# Fitting a helical minibinder to RcsF

A surface that mixes hydrophobic and charged groups sets a binder two tasks: it must cover the nonpolar side chains, and it must offer partners to the polar groups it takes out of water. This site on RcsF from Pseudidiomarina sediminum is such a surface, with phenylalanine, methionine and leucine lying among glutamate, glutamine and lysine. Every structure and outcome below is computed, and none has been confirmed by experiment.

Target sequence: MRLWLAALVALGSLAGCATVPESIPAGELERASQVEFIQPYELSRTDVSFTHLGTVYGASCQSPLASEKASQQVAMIRLKLATLEQQGNRVVFKRCEQNGEGSCSSGWRCEGEAYQMNPLR

Starting binder, 63 residues: SPRERQERALKEFDRYLARYVRVLRQNGGDLEAPDPRRVKREFDRFTERVVEPAPAAAHAADQ

Predicted starting complex, target first:
């Protein structure tokens, strides 16, 4: 077992560059989890209030020199982080689009509308 | 319907993200906690299957 673990690490090193997926630090994942996706019909709830904070975006970009491809999941997590940056805790998902233009060799961009949902008290 | 599938996929995304975060919190102290790397791989593969991407419509339609 220990030799297997060492071999796996060595094999990764022998590949010349670690093909580690684009990662979001664990602390940022935890922050993103504070934001939930909601549907537009939920904005009509009478047991809470919603404040519209504006349009937010999240992106994942593979730079031309990087081996890790852009991912929709990373873009969606970054959409939640952008919502949190606006002091939001809810986001209405609009769309995600794959985009290979610009300085990214692969790219994802997600769009949503940020909200702060508060109790009525 | 497509809207209902998207709603379900987005709620599943939130649920799996919460599961992954919970495993990260537990990993340092709970001997029975799932391996975070395995849970991350399950999260990534699940979200690839259930969250419909916006089509690369501009790129795909031009092809």
């Amino acid at each position: 077992m220990r030799l297997w673990l060492a071999a796996l690490v060595a094999l990764g090193s022998l590949a010349g560059c670690a093909t580690v997926p684009e990662s979001i630090p664990a602390g940022e994942l935890e922050r993103a989890s504070q934001v939930e996706f909601i549907q537009p019909y939920e904005l009509s709830r009478t047991d809470v209030s919603f404040t519209h904070l504006g349009t937010v975006y999240g992106a994942s970009c593979q730079s031309p020199l990087a081996s890790e491809k852009a991912s929709q999941q990373v873009a969606m997590i970054r959409l939640k982080l952008a919502t949190l940056e606006q002091q939001g805790n809810r986001v209405v998902f609009k769309r995600c689009e794959q985009n290979g233009e610009g300085s990214c060799s692969s790219g994802w961009r997600c769009e949503g509308e940020a909200y702060q949902m508060n109790p009525l008290r | 319907s497509p809207r209902e599938r998207q709603e379900r996929a987005l709620k599943e995304f939130d649920r799996y993200l919460a599961r992954y975060v919970r495993v990260l919190r537990q990993n340092g102290g709970d001997l029975e906690a799932p391996d975070p790397r395995r849970v991350k791989r399950e999260f990534d593969r699940f979200t690839e299957r259930v969250v419909e991407p916006a089509p690369a419509a501009a790129h795909a339609a031009d092809q």

Helix 1 of the binder makes most of the starting contacts, from Q6 on target F93 to R25 on target E30, while helix 2 reaches target Q73 and M76. Each design applies one or more swaps to the current lead, the best binder so far.

## Design 1: L10F, E48D and E52L

L10 in helix 1 rests on target F37 and F93. In helix 2, E48 has no stable partner and E52 grazes target Q72. Introducing the three swaps lowers the predicted affinity, so the starting binder remains the lead.

F10 keeps both aromatic partners and adds target M76, L52 meets target Q72 and M76, and D48 stays free. However, E7 and R25 lose their packing against target Y41 and E30, respectively. The added contacts may come at the cost of how helix 1 sits.

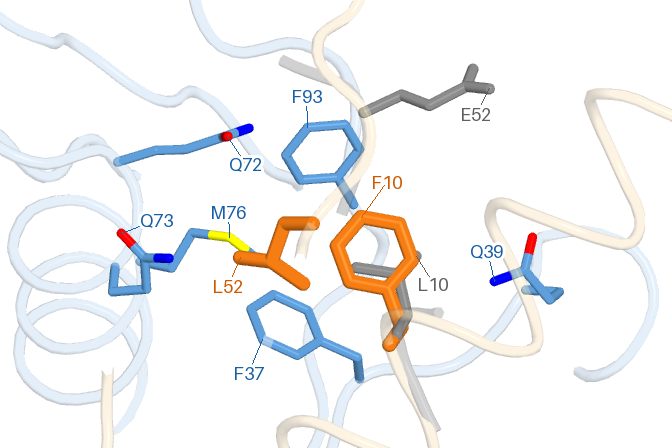
L10F and E52L near target F37, Q72, M76 and F93, with old side chains gray, new ones orange and target residues blue. Only one of the repeated predictions is pictured each time, with dashes for its possible hydrogen bonds; the description keeps to bonds found in a majority of the models.

## Design 2: F13L, V51A and E52Q

F13 in helix 1 lies among target F37, Q73, M76, I77 and K80. In helix 2, V51 touches target M76 and E52 brushes target Q72. Far weaker binding is computed for this combination, and it is dropped.

The pose shifts: L13 retains only target M76, A51 skims target Q72, and Q52 has no lasting contact. Shrinking two hydrophobic side chains probably leaves the interface underfilled.

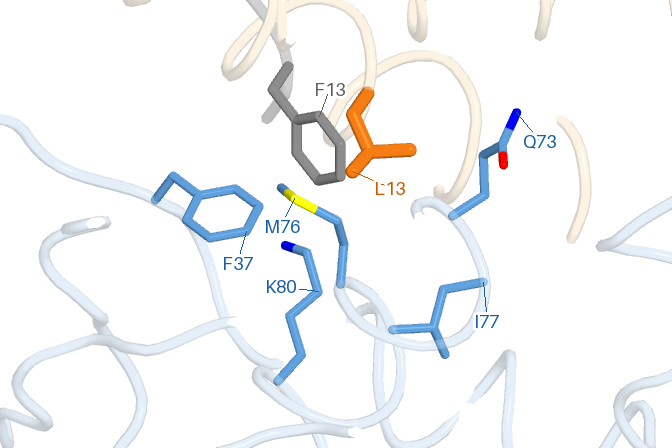
F13L among target F37, Q73, M76, I77 and K80.

## Design 3: K11R

K11 in helix 1 forms a salt bridge with target E42. Incorporating K11R is predicted to leave affinity about the same, so the lead stands.

R11 finds no stable partner, and R25 stops packing against target E30. The lost bridge may be worth little here, as is common for ion pairs near water.

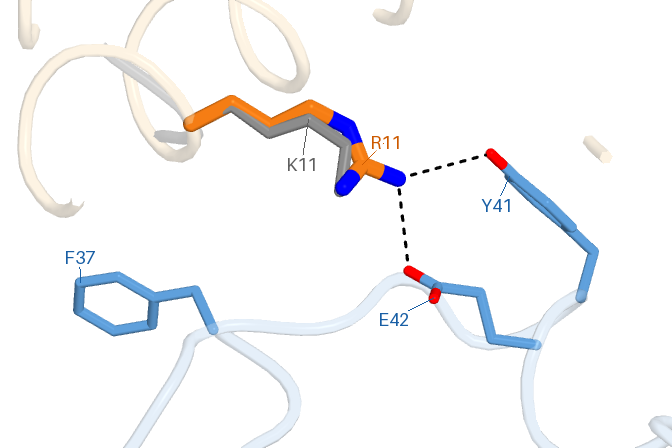
K11R beside target F37, Y41 and E42.

## Design 4: R49N

R49 in helix 2 makes no lasting target contact. The binder bearing R49N is modelled to engage RcsF about as tightly as the current lead does, and is not kept.

N49 is also free. Nearby, V51 trades target M76 for target C96 and a backbone hydrogen bond to target Q72, apparently an even exchange.

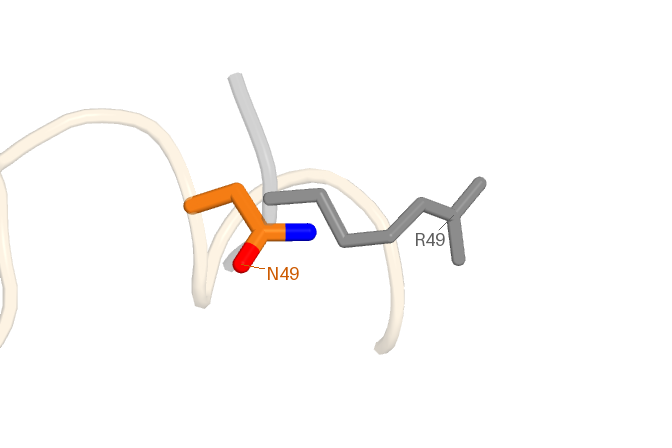
R49N, with no target residue near enough to draw.

## Design 5: P53Y

P53 in helix 2 also lacks a regular partner. All told, the P53Y variant is predicted to bind much as before, and the lead is unchanged.

Although the pose shifts, Y53 does not settle against the target. A large ring presumably offers little without a surface to cover.

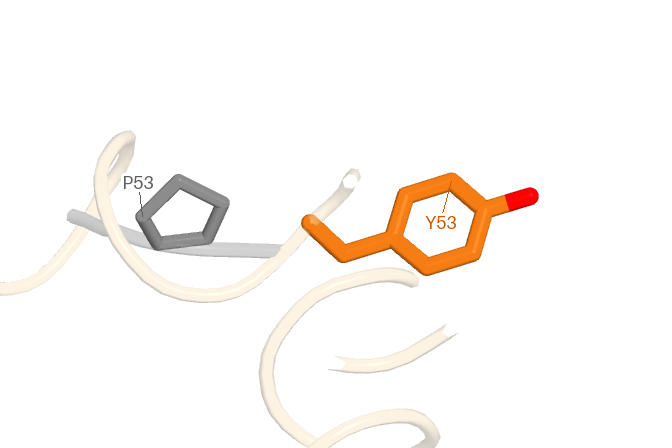
P53Y, with the old binder laid onto the new pose and no target residue near enough to draw.

## Design 6: P34E

P34, early in helix 2, has no stable contact with RcsF. Introducing P34E raises the predicted affinity, and this design becomes the current lead.

E34 lies against target A26, binder L31 gains target A26 and G27, and binder L17 gains target L29. Binder D14, R25 and T47 each lose some packing. E34 forms no salt bridge with the target, so the benefit may come from replacing a rigid proline and letting the neighboring loop settle.

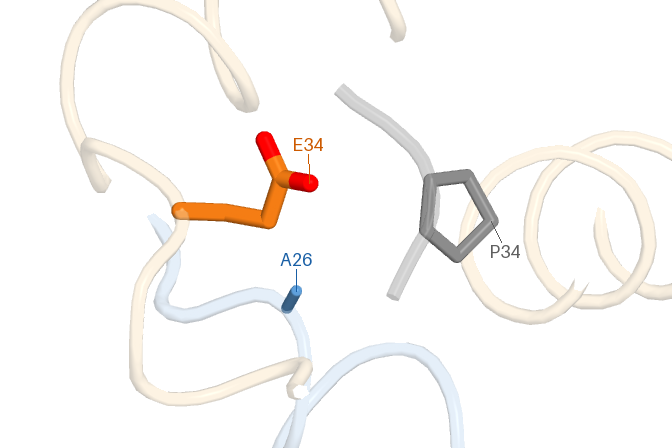
P34E beside target A26, with the old binder laid onto the new pose.

## Design 7: L17F, P36F and F43N

In the new lead, L17 in helix 1 touches target L29, A32, S33, I77 and K80. In helix 2, P36 rests on target P25 and shares a backbone hydrogen bond with target I24, while F43 covers target L29, Q73 and I77. Computed binding for the triple swap is far weaker, and the lead stays.

In a shifted pose, F17 keeps the leucine's partners, but F36 disengages and N43 only grazes target Q73. The helix 2 losses are a plausible cause, although crowding by F17 cannot be excluded.

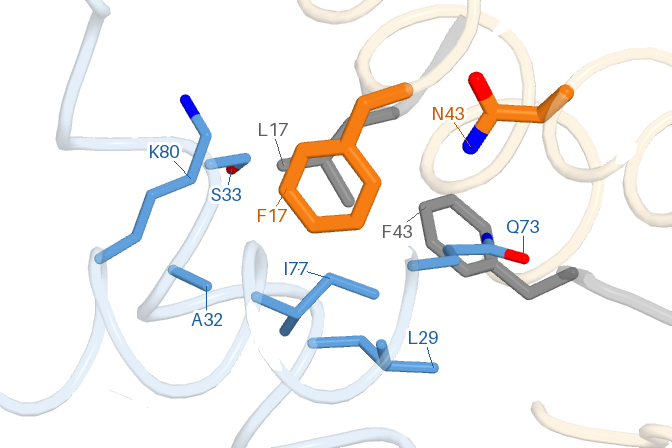
L17F and F43N near target L29, A32, S33, Q73, I77 and K80.

## Design 8: K40L

K40 in helix 2 lies along target S23, I24 and V74, forms a salt bridge with target E68, and hydrogen bonds to the backbone of target K69. Incorporating K40L is expected to reduce affinity sharply, so lysine stays.

L40 touches only target S23 and V74, and binder P36 loses its backbone hydrogen bond. Lysine seems to do two jobs here, packing with its carbon chain and pairing through its charged tip. Leucine can do only the first.

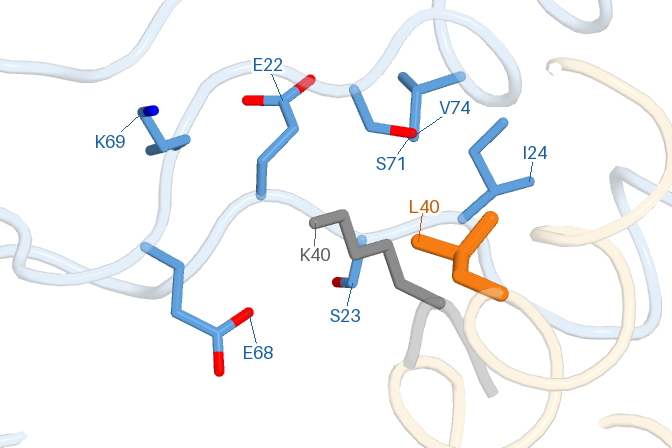
K40L near target S23, I24, E68, K69 and V74.

## Design 9: F13W, D14I and P36Q

F13 occupies the patch around target F37 and M76, and P36 meets target I24 and P25. D14 in helix 1 hydrogen bonds to the backbone of target F37 and pairs with target K80. The binder bearing these swaps is predicted to engage RcsF far less tightly than the current lead, and is discarded.

No reliable bound arrangement emerges, so new contacts cannot be assigned. An oversized ring or the loss of the aspartate's polar bonds might contribute, as might the proline swap.

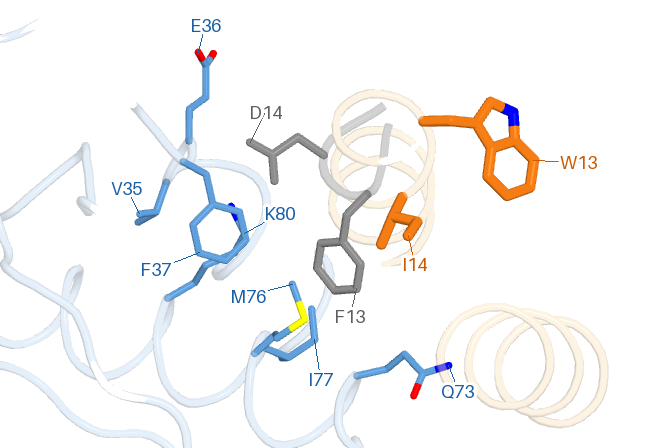
F13W and D14I near target F37, M76, I77 and K80, with the variant laid onto the earlier design's pose.

## Design 10: R37T

R37 in helix 2 touches target P21, hydrogen bonds to target S67 and forms a salt bridge with target E68. All told, the R37T variant binds about as well in the prediction, and is not adopted.

T37 merely brushes target P21, E22 and S23. The arginine's polar bonds may only just repay the cost of immobilizing and dehydrating it.

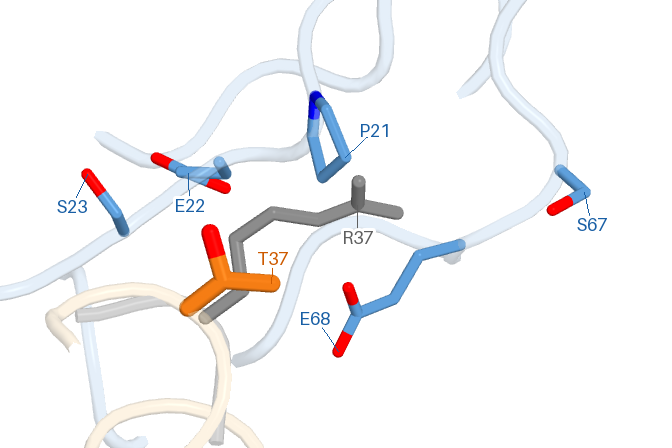
R37T near target P21, E22, S23, S67 and E68.

## Design 11: V21T

V21 in helix 1 sits against target L29 and E30. Introducing V21T lowers the modelled affinity, and valine is retained.

The similarly shaped T21 keeps both partners, though binder T47 loses its hydrogen bond to target Q73. A likely penalty is the hydroxyl that now replaces a methyl group near the target's leucine.

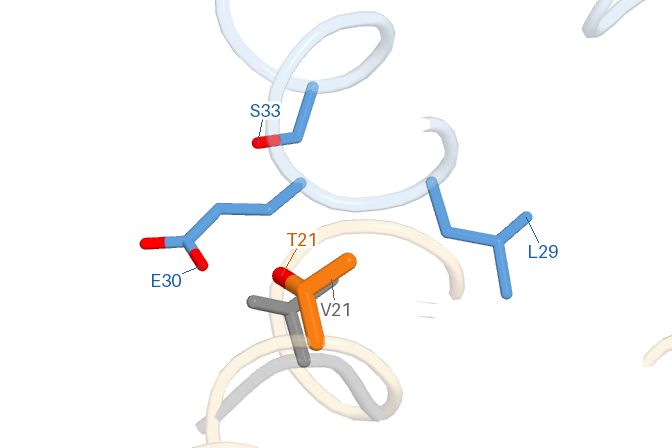
V21T beside target L29, E30 and S33.

## Design 12: D14E, L17E and F43M

D14 bonds to target F37 and K80, while L17 and F43 both help cover target L29 and I77. Weaker binding is computed for these swaps, leaving the lead in place.

The pose shifts. E14 preserves the aspartate's bonds and E17 adds a salt bridge to target K80, but neither E17 nor M43 reaches target L29 or I77. The extra ion pair apparently cannot replace that hydrophobic cover.

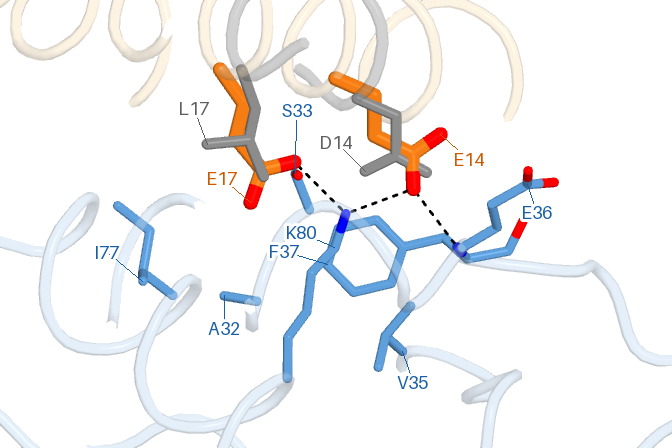
L17E and D14E near target A32, S33, F37, I77 and K80.

## Design 13: E7Q, L31N and P36L

E7 in helix 1 touches target Q39 and hydrogen bonds to target Y41, close to the like charge of target E42. Loop residue L31 covers target A26, G27 and E30, and P36 meets target I24 and P25. Incorporating all three swaps is predicted to reduce affinity greatly, and none is kept.

Q7 hydrogen bonds to target Q39 instead, while N31 and L36 disengage as the pose shifts. Any relief of charge repulsion seems outweighed by the lost contacts.

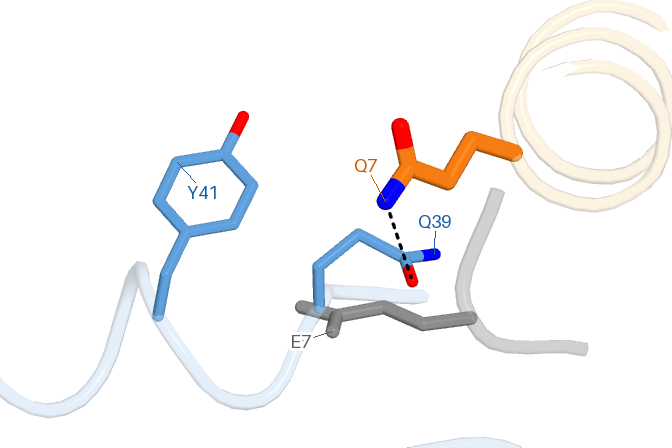
E7Q beside target Q39 and Y41, with the old binder laid onto the new pose.

## Design 14: F43R

F43 lies against target L29, Q73 and I77. The binder bearing F43R is modelled to engage RcsF less tightly than the current lead, which stands.

In a shifted pose, R43 only skims target V20, P21 and E22. This single swap suggests that the ring's hydrophobic cover matters, consistent with the combinations containing F43N or F43M.

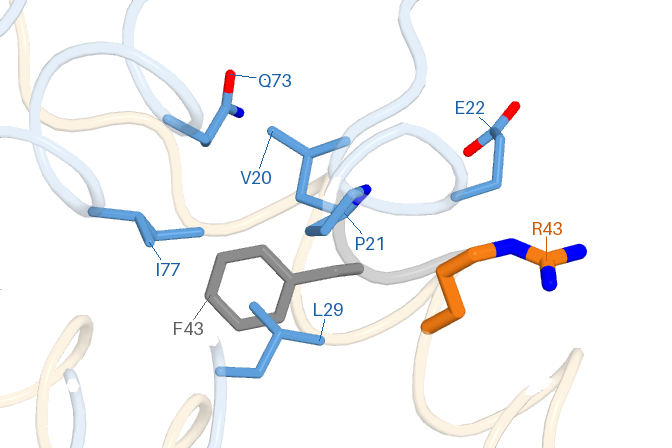
F43R with target V20, P21, E22, L29, Q73 and I77.

## Design 15: L17I

L17 fits among target L29, A32, S33, I77 and K80. All told, the L17I variant is predicted to bind more weakly, so leucine stays.

I17 loses target A32 but keeps the other partners, and binder R37 loses its salt bridge. The two side chains are isomers, so shape is the likely issue: isoleucine branches closer to the backbone.

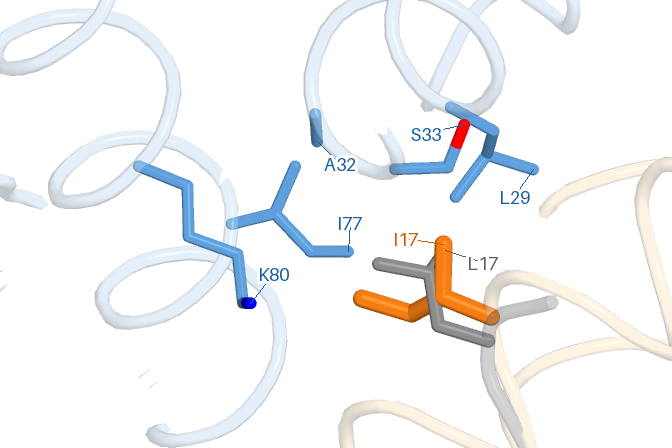
L17I among target L29, A32, S33, I77 and K80.

## Design 16: L10F, F13N and F43M

L10 and F13 share target F37, while F13 and F43 share target Q73 and I77. Introducing these swaps lowers the predicted affinity severely, and the lead is unchanged.

The binder cannot be placed with confidence, so contacts offer no explanation. Every design that replaces F13 fares far worse, which suggests that its ring is important, although it is never changed alone.

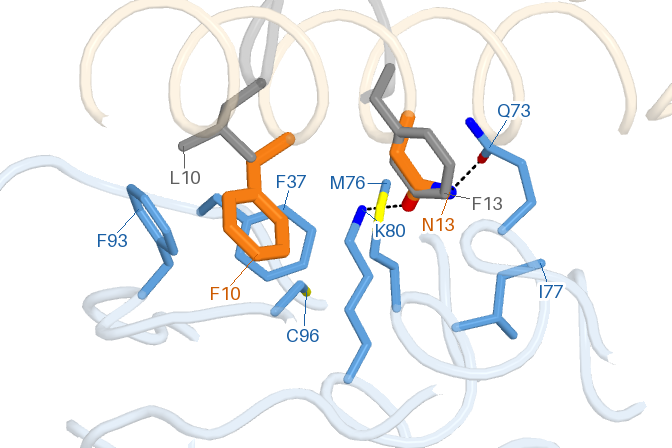
F13N and L10F near target F37, M76, I77 and F93.

## Design 17: P55L

P55, late in helix 2, has no stable target contact. Tighter binding is computed for P55L, which joins P34E in the current lead.

L55 reaches target M76 and F93. The pose shifts, giving binder D44 a hydrogen bond to target Q73 while binder L17 lets go of target L29 and I77. Leucine probably helps by covering nonpolar surface, and may also suit the helix better than proline.

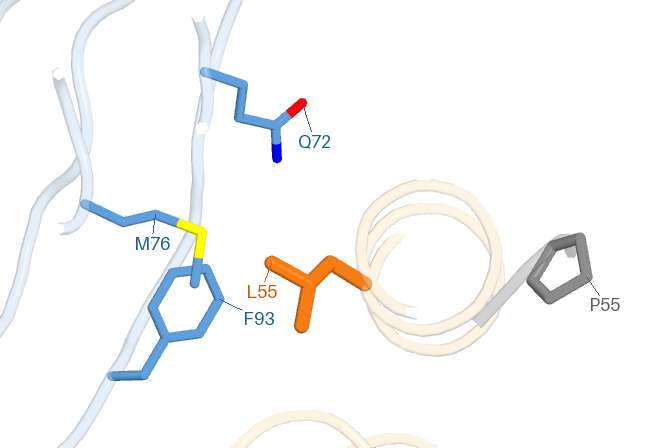
P55L near target Q72, M76 and F93, with the old binder laid onto the new pose.

## Design 18: R5E, K11R and T47Q

In this lead, neither R5 nor K11 in helix 1 has a lasting partner, while T47 in helix 2 touches and hydrogen bonds to target Q73. Incorporating the three swaps is predicted to boost affinity, and all are carried forward.

E5 stays free, R11 hydrogen bonds to target Y41 and pairs with target E42, and Q47 hydrogen bonds to target Q72 while resting on target Q73. Binder K40 and the backbone of binder F43 also gain hydrogen bonds to that glutamine. This polar network may explain the gain, but no single swap can take the credit, and K11R alone made little difference in the starting binder.

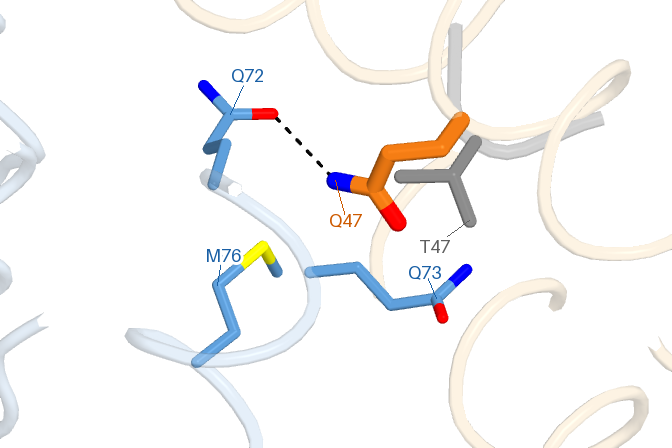
T47Q beside target Q72, Q73 and M76.

## The binder with R5E, K11R, P34E, T47Q and P55L

Design 18 is the best overall, with a confidently modelled interface and far stronger predicted binding than the start.

Final sequence: SPREEQERALREFDRYLARYVRVLRQNGGDLEAEDPRRVKREFDRFQERVVEPALAAAHAADQ

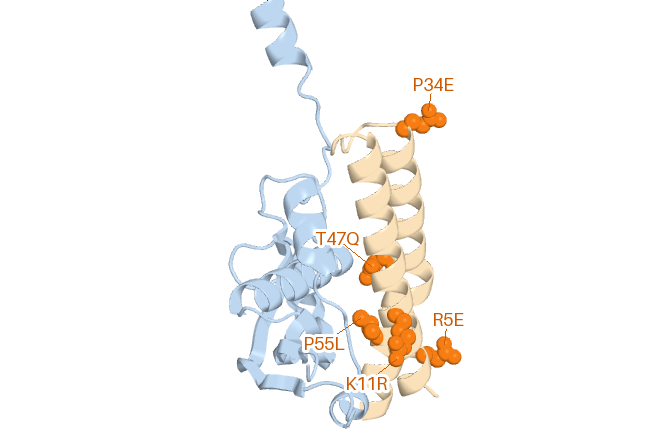
The final complex, with the target pale blue, the binder pale orange and the side chains that differ from the start as orange spheres.

The predictions favor a closely fitted hydrophobic face on helix 1. L10 lies on target F37 and F93, F13 sits among target F37, M76 and I77, L17 meets target A32 and S33, and V21 covers target L29. Single swaps support leucine over isoleucine at binder position 17 and valine over threonine at 21. Alongside this face, the carboxylate of D14 serves target K80 and the target F37 backbone, and R11 reaches target Y41 and E42.

On helix 2, the predictions favor glutamate over proline at 34, lysine at 40, phenylalanine at 43 and leucine at 55, with hydrogen bonding groups at 44 and 47 facing target Q72 and Q73. Contacts here vary with the pose, so preferences found in an earlier lead deserve rechecking.

They disfavor adding polarity at binder positions 21 and 43, removing the charge at 40, and, on the evidence of combined swaps only, replacing F13 or P36. In these models, RcsF is best served by well-fitted nonpolar cover, with polar partners added where they do not displace it.